Interviewer: The target is a DUF4363 family protein from Bacillaceae: MLKRLFQIMVIMSLITGCSATKETKETFHDQLSQLELSVNTGDWKQAKEQVKKIKKQYDRDLWKMQLLGEDNVYDMIPTSINQLKAAVKTQNRDEIIKQMETIKSYLSAIFGNQNK

The starting nanobody, numbered sequentially along its chain, is: DVQLVESGGGSVQAGGSLRLSCAASGRTSSIRYMAWFRQAPGKEREFVVAILLSSGSASYADSVKGRFTISVDNAKDTVYLQMNSLKPEDTAVYYCAADGSGSFRLEEYAYWGLGTQVTVSS

The two are predicted to dock like this:
């Protein structure tokens, strides 16, 4: 009985860990899509707030990316977020799209390594 | 292909409310955004609101903020536009659009409904 309870707890922890990583990737993609909506509708006040949310999400989830072990990828994300912040401030749509796609690419690289 | 069918248009007095619906059918699984546009007589078609179907997040034109609310059903194929505190300036044909980038630019949407008339009397 106790061995089975420990086995269930270990399995639940692994499932929870995989779900949390998937949830993190989906949360970032959803926040980038919300930024895309704000920018494409010209709602620059909302776009500025959305960039702040993306930064906070990165800071909150950085430890998860560090556990995945790809330091040259996750260290590049803050640079792209800073460029995104500047581009939103100047309403530079082309640069916003570029940095959004760059961040998506980094997220794919981080979570693709996880699937090995 | 995707087909969009608007409904719920009609006539109301100023200060009244209407609720529009837009039902999407066909190959809807790739649609990420839906939008409402409107066209008053003699004017260009103008943006009203866009919604990200996955989250229900929306962005409104300044002229309708606080008065209009968009929502999406659980199946992510029908959007609703609740229009409150209607003004004579809201009189227009309202068009549903899909398969755009959530943009205010009408040329970025591939699919359009035929429109539903909203008339607001003073």
């Amino acid at each position: 009985m106790l061995k089975r309870l420990f086995q269930i707890m270990v399995i639940m922890s692994l499932i929870t860990g995989c779900s949390a990583t998937k949830e993190t990737k989906e949360t970032f993609h959803d926040q980038l899509s919300q930024l895309e909506l704000s920018v494409n509708t010209g709602d620059w006040k909302q776009a500025k707030e959305q960039v702040k949310k993306i930064k906070k999400q990165y800071d909150r989830d950085l430890w998860k990316m560090q556990l995945l072990g790809e330091d040259n990828v996750y260290d590049m994300i803050p640079t792209s977020i800073n460029q995104l912040k500047a581009a939103v401030k100047t309403q530079n749509r082309d640069e916003i799209i570029k940095q959004m796609e760059t961040i998506k690419s980094y997220l794919s690289a981080i979570f693709g390594n996880q699937n090995k | 292909d995707v087909q969009l069918v608007e409904s719920g248009g009609g006539s109301v007095q100023a200060g009244g409310s209407l609720r529009l619906s837009c039902a999407a059918s066909g190959r809807t699984s790739s649609i990420r955004y839906m939008a409402w546009f409107r066209q008053a007589p003699g004017k260009e078609r103008e943006f009203v609101v866009a919604i990200l179907l996955s989250s229900g997040s929306a962005s409104y034109a300044d002229s309708v903020k606080g008065r209009f609310t968009i929502s999406v059903d659980n199946a992510k194929d029908t959007v609703y536009l609740q229009m409150n505190s209607l003004k004579p300036e809201d009189t227009a044909v309202y068009y549903c659009a899909a398969d755009g980038s959530g943009s205010f630019r009408l040329e970025e949407y591939a699919y359009w409904g035929l429109g539903t008339q909203v008339t607001v009397s003073s």

Designer: Every structure and outcome here is predicted, and nothing rests on measured binding.

Interviewer: What happens with the binder edits Ser101 to Leu and Gly102 to His?

Designer: They are predicted to impair binding severely. In CDR3, Ser101's backbone hydrogen-bonds to target Asn40, and Gly102 grazes target Leu37, Asn40 and Thr41. The variant has no reliable placement, so contacts cannot explain the loss.

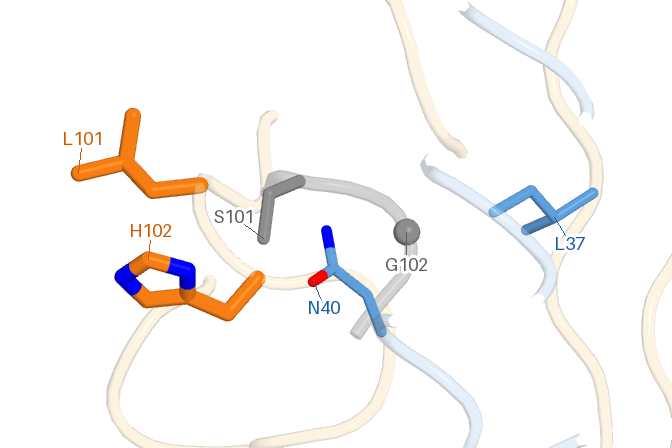
Ser101 to Leu and Gly102 to His are overlaid on the earlier pose near target Leu37 and Asn40, with old side chains gray, new ones orange and target residues blue. In every panel, a dashed line is a polar contact in that particular model; a bond that most other predictions lack is treated as absent in the text.

Interviewer: From the start again, what about Ser55 to Thr, Ser57 to Tyr and Glu107 to Phe?

Designer: This is superior by the score and becomes the best design so far. In CDR2, Thr55 turns a glancing contact into packing on target Asp30 and a hydrogen bond to Gln34. Tyr57 keeps serine's packing on target Gln34, adds Leu37, and hydrogen-bonds to Ser38 instead of Gln34. In CDR3, Phe107 rests on target Asn40, whereas glutamate had no lasting partner. Added packing may help, but the pose also shifts, and no single edit can take credit.

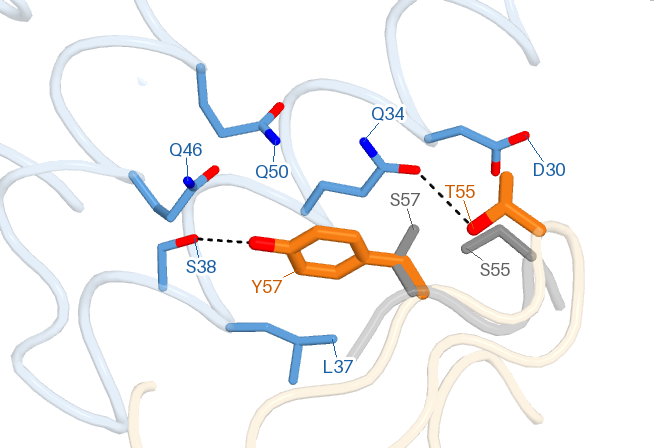
Ser55 to Thr and Ser57 to Tyr appear with target Asp30, Gln34, Leu37 and Ser38.

Interviewer: On that design, how do Ser101 to Ile and Phe104 to Tyr fare?

Designer: The variant is predicted to bind far more weakly. Ser101 now has no steady contact, but Phe104 nestles among target His29, Leu32, Glu36, Met100, Glu101 and Lys104. A hydroxyl may fit that partly hydrophobic site poorly, though there is no trustworthy new pose to check.

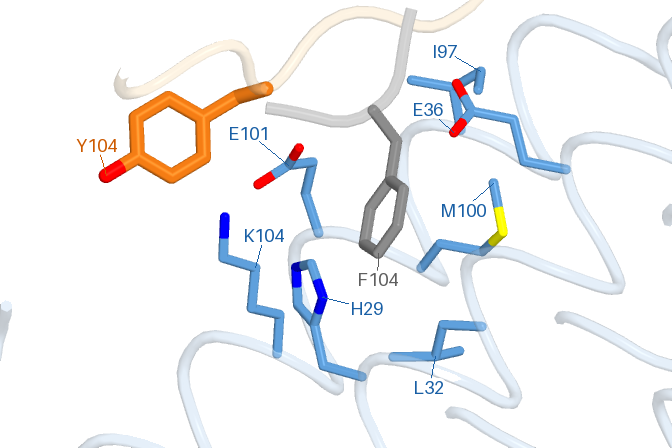
Phe104 to Tyr is overlaid on the earlier pose near target Leu32 and Met100.

Interviewer: And Tyr33 to Asn, Leu52 to Tyr and Leu106 to Ile?

Designer: They are expected to reduce affinity greatly. Tyr33, in CDR1, packs against and hydrogen-bonds to target Ser33 and Glu36. Leu52 covers target Ser33 and Gln34, while Leu106 meets target Val39, Asn40, Arg93 and Ile97. With all three loops altered and the new pose uncertain, the causes are inseparable.

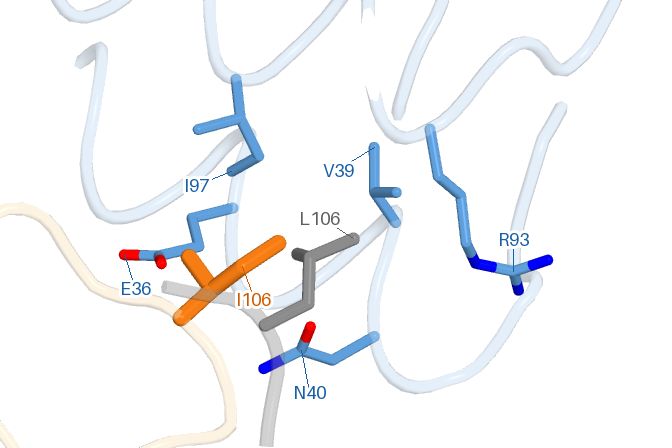
Leu106 to Ile is overlaid on the earlier pose near target Val39, Arg93 and Ile97.

Interviewer: What comes of Tyr57 to Ser with Phe104 to Trp?

Designer: The pair is far inferior by the score, with no dependable pose. Serine gives up the ring lying on target Gln34 and Leu37, and tryptophan may be too large for the phenylalanine site.

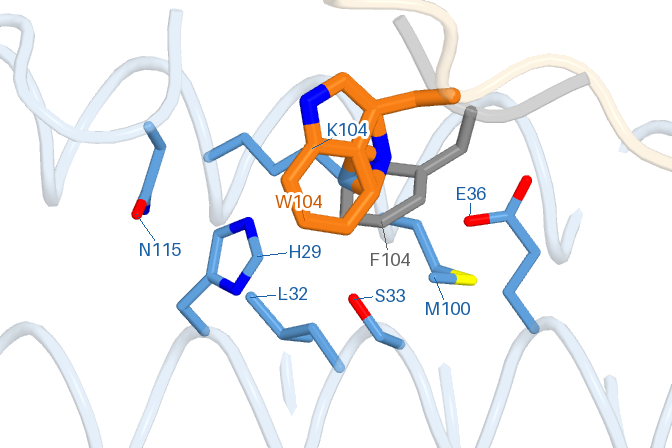
Phe104 to Trp appears with target His29, Leu32 and Met100.

Interviewer: How about Ser54 to Asn, Ser59 to Asn and Phe107 to Leu?

Designer: This step is predicted to be harmful. The new residues keep their respective contacts with target Asp30, Thr41 and Asn40, but Asn59 lacks serine's packing on target Leu37. Binder Tyr33 also loses its hydrogen bonds to target Ser33 and Glu36, which may outweigh gains elsewhere.

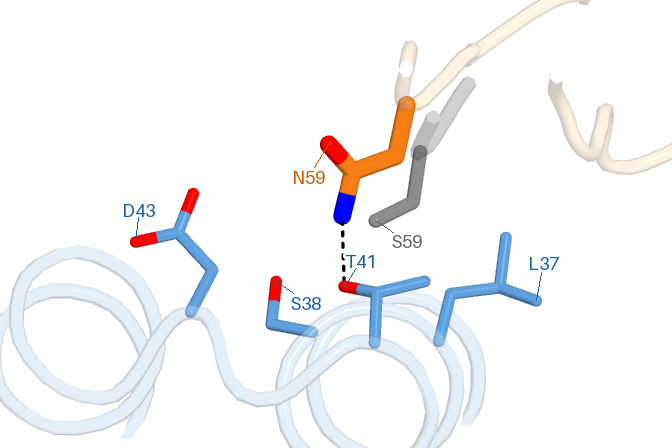
Ser59 to Asn appears with target Leu37 and Thr41.

Interviewer: What do Tyr33 to Arg and Tyr57 to Asn do?

Designer: They are predicted to impair binding greatly. Arg33 hydrogen-bonds to target Ser33 and forms a salt bridge with Glu36, but loses the ring's packing. Asn57 only brushes target Gln34. Both tyrosines lay against target Leu37, and charge pairing apparently cannot replace that coverage.

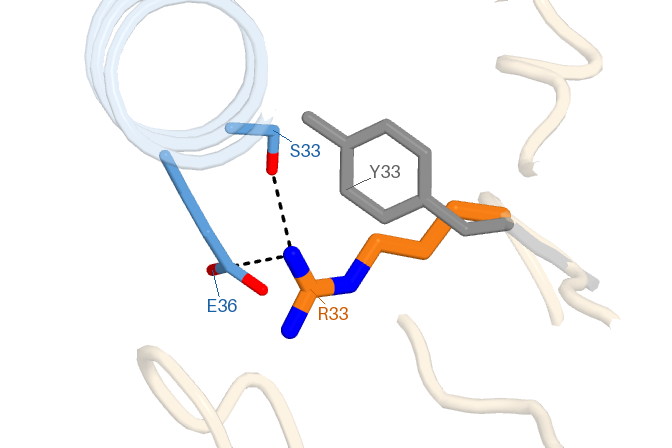
Tyr33 to Arg appears near target Ser33 and Glu36, with the old binder overlaid on the new pose.

Interviewer: And Tyr57 to Arg with Ser59 to Gly?

Designer: That design is predicted to bind much more weakly, and it cannot be placed with confidence. Glycine removes the side chain at a position that packs on target Leu37 and hydrogen-bonds to Thr41, while flexible, charged arginine may be a poor substitute for a flat ring.

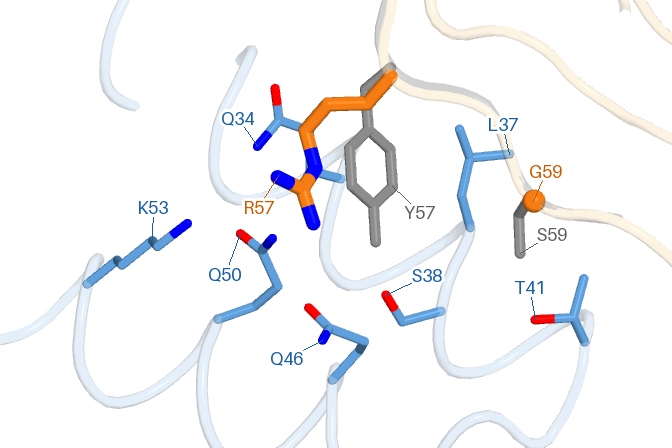
Tyr57 to Arg and Ser59 to Gly are overlaid on the earlier pose near target Leu37 and Thr41.

Interviewer: What about Ala50 to Gly and Phe107 to Leu?

Designer: They are predicted to improve binding, and both join the best design so far. Position 50 still just grazes target Leu37, and Leu107 packs on target Asn40 as phenylalanine did, so local contacts explain little. Elsewhere, binder Arg32 gains a salt bridge to target Asp30, and framework Phe47 reaches target Asn40. Smaller side chains may let the binder settle differently.

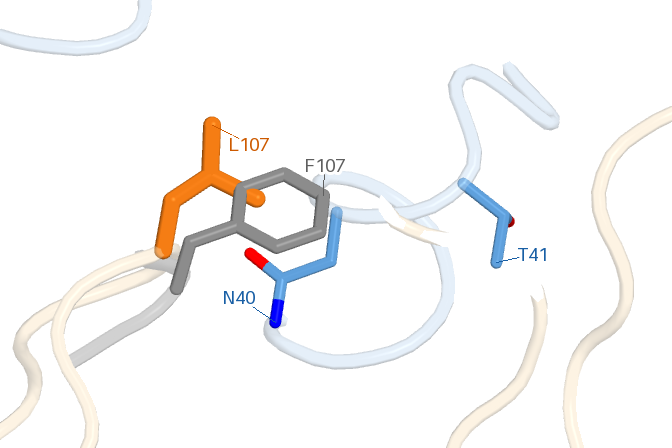
Phe107 to Leu appears with target Asn40 and Thr41.

Interviewer: From there, how do Leu52 to Tyr and Leu107 to Phe fare?

Designer: By the score they are far inferior, and the pose is unresolved. Leu52 lies against target Asp30, Ser33 and Gln34, where a long, rigid ring may not fit. Phenylalanine at 107 was tolerated earlier, which casts more suspicion on Tyr52.

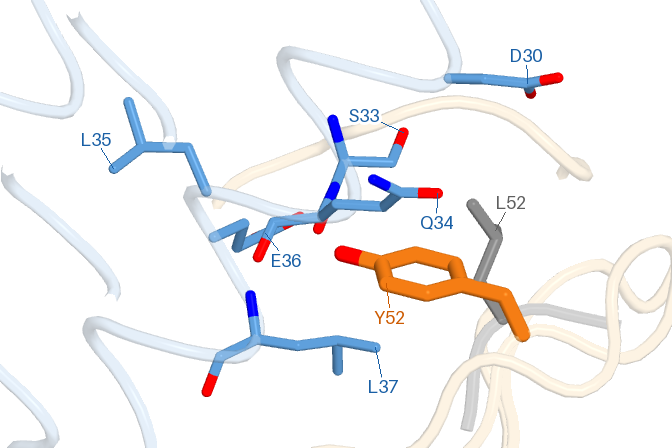
Leu52 to Tyr is overlaid on the earlier pose near target Asp30, Ser33 and Gln34.

Interviewer: Suppose Leu52 to Tyr and Leu107 to Phe come with Phe104 to Tyr?

Designer: The trio is predicted to be very harmful. It adds a hydroxyl to the ring that sits by target Leu32 and Met100, and again no credible pose emerges. The other two edits already fare badly together, so this says little about Tyr104.

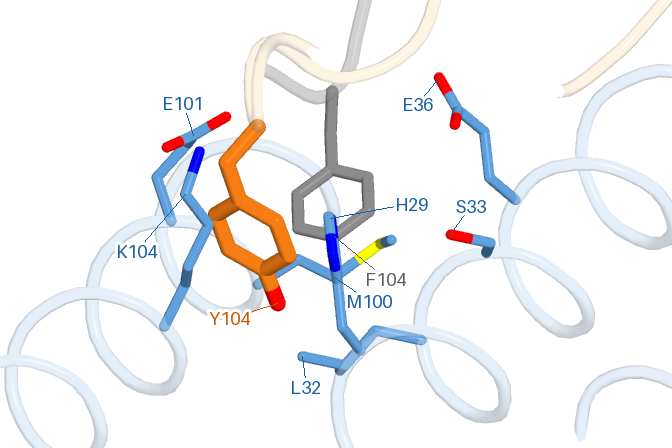
Phe104 to Tyr is overlaid on the earlier pose near target Leu32, Met100 and Glu101.

Interviewer: What follows from Leu52 to Ile, Tyr57 to Phe and Ser59 to Arg?

Designer: They are expected to reduce affinity sharply. Arginine may crowd serine's place by target Leu37 and Thr41, and isoleucine changes the shape facing target Ser33. Phenylalanine keeps the ring at 57. Without a reliable pose, the cause stays open.

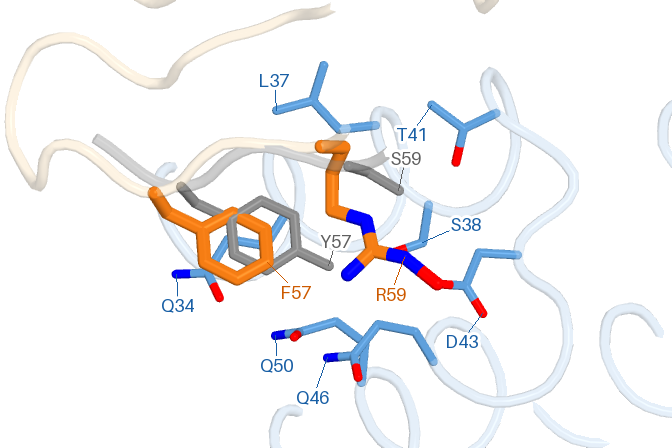
Ser59 to Arg and Tyr57 to Phe appear with target Leu37, Ser38 and Thr41.

Interviewer: And Phe104 to Tyr with Leu107 to Ile?

Designer: This variant is predicted to bind more weakly. Tyr104 packs only on target Glu101, giving up the rest of phenylalanine's site. Ile107 extends its contacts from target Asn40 to Glu36 and Leu37, but binder Arg32 loses its salt bridge. Plausibly, the hydroxyl is costly to bury and displaces the ring.

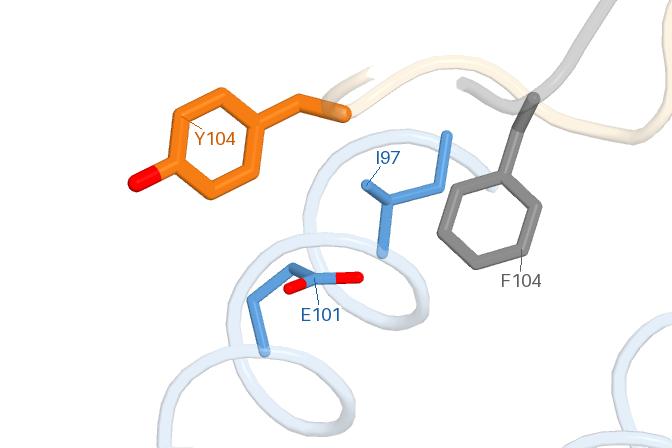
Phe104 to Tyr appears near target Ile97 and Glu101, with the old binder overlaid on the new pose.

Interviewer: How about Ile51 to Met and Leu52 to Ile?

Designer: They are far inferior by the score, with no convincing placement. Ile51 hardly reaches target Leu37, so its replacement may act through loop shape. At 52, isoleucine branches nearer the backbone and may not reproduce leucine's fit against the target helix.

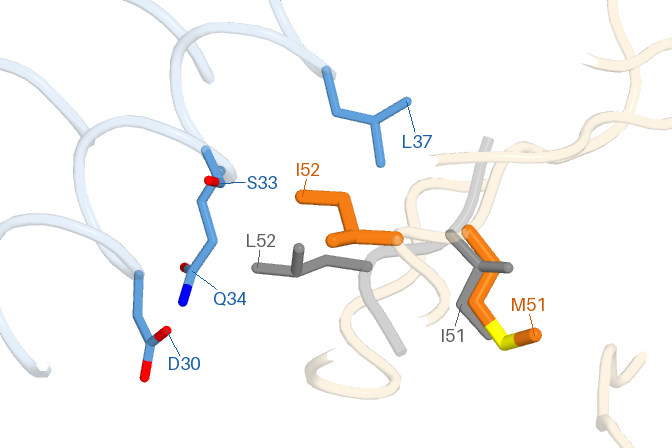
Ile51 to Met and Leu52 to Ile appear with target Ser33, Gln34 and Leu37.

Interviewer: What happens with Tyr57 to Leu, Asp99 to Phe and Phe104 to Leu?

Designer: This step is predicted to impair binding severely. Two packing rings disappear, suggesting that hydrophobicity alone is insufficient. However, Asp99, which has no steady target contact, might support CDR3, and the new pose is too uncertain to decide.

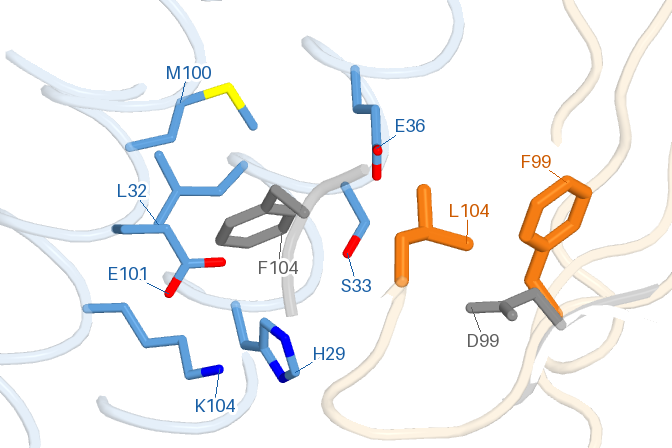
Phe104 to Leu and Asp99 to Phe are overlaid on the earlier pose with target Leu32, Glu36 and Met100.

Interviewer: And Leu52 to Trp with Tyr57 to Phe?

Designer: Together they are predicted to be highly harmful. No firm pose results, but tryptophan is the more drastic change and may overfill leucine's space against target Asp30, Ser33 and Gln34.

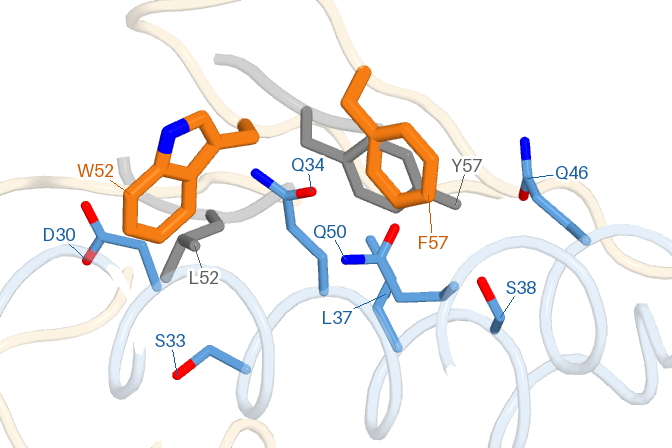
Leu52 to Trp and Tyr57 to Phe appear with target Asp30, Gln34 and Leu37.

Interviewer: What do Leu52 to Gln and Leu106 to Tyr do?

Designer: They are expected to reduce affinity greatly, and the placement is unreliable. Glutamine makes a packing position polar. Leu106 packs on target Glu36, Val39, Arg93 and Ile97 while its backbone hydrogen-bonds to Glu36 and Asn40, so a bulkier ring could disturb both roles.

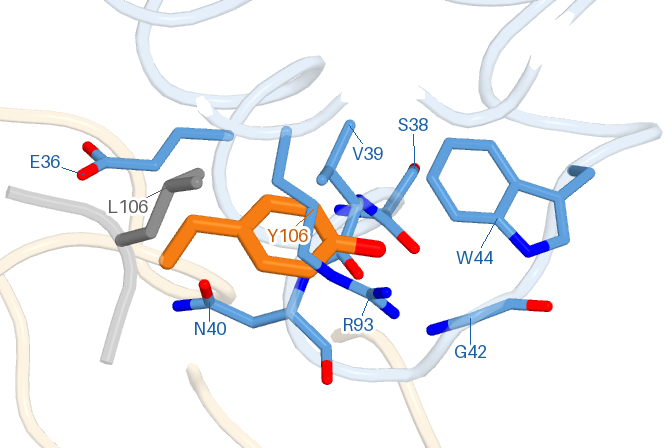
Leu106 to Tyr is overlaid on the earlier pose near target Val39, Asn40 and Arg93.

Interviewer: How do Ile51 to Arg, Ser59 to Tyr and Phe104 to Pro fare?

Designer: The result is far inferior by the score. Phe104's backbone hydrogen-bonds to target Glu101, and proline lacks both its ring and its amide hydrogen. The other edits add charge and bulk near target Leu37. Any could matter, as no clear pose emerges.

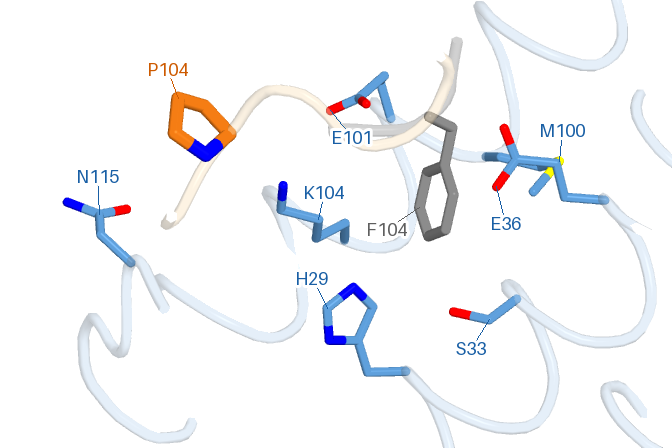
Phe104 to Pro is overlaid on the earlier pose near target Met100 and Glu101.

Interviewer: What about Tyr57 to Phe and Gly102 to Tyr?

Designer: They are expected to enhance affinity, and both are kept. Phe57 gives up the hydrogen bond to target Ser38 but spreads its packing from Gln34 and Leu37 to Gln46 and Gln50. Tyr102 retains glycine's backbone hydrogen bonds to target His29 and Lys104 and adds packing on His29. Binder Arg32 and Ser59 gain hydrogen bonds to target His29 and Gln46, respectively. Broader ring contact may explain the gain, though neither edit is isolated. The earlier losses involving Phe57 probably reflect its companion edits.

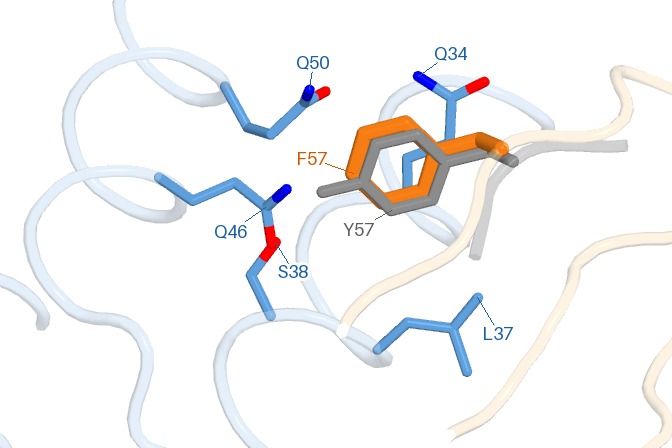
Tyr57 to Phe appears with target Gln34, Leu37, Gln46 and Gln50.

Interviewer: Which design is best overall?

Designer: It carries Ala50 to Gly, Ser55 to Thr, Ser57 to Phe, Gly102 to Tyr and Glu107 to Leu. It has a confidently modelled interface and is predicted to bind far more tightly than the start: DVQLVESGGGSVQAGGSLRLSCAASGRTSSIRYMAWFRQAPGKEREFVVGILLSTGFASYADSVKGRFTISVDNAKDTVYLQMNSLKPEDTAVYYCAADGSYSFRLLEYAYWGLGTQVTVSS

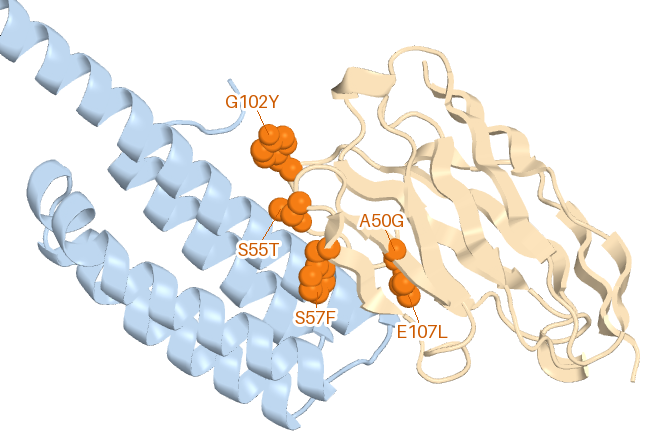
The whole complex shows the target in pale blue, the binder in pale orange and side chains differing from the start as orange spheres.

Interviewer: What does this target want from a binder?

Designer: The predictions favor well-fitted rings and leucines against its helices. On the binder, that means Phe104 by target Leu32 and Met100, Tyr33 across target Ser33, Glu36 and Leu37, and an aromatic at 57 over target Gln34 and Leu37. They favor leucine at binder positions 52 and 106, and accommodate Tyr102 and Leu107. Small polar side chains at 54, 55 and 59 supply hydrogen bonds to target Asp30, Gln34 and Thr41.

The predictions disfavor replacing binder Phe104 or Leu52, even conservatively, removing the rings at 33 and 57, and enlarging Ser59. Because the edits come in groups, each of these preferences remains an inference.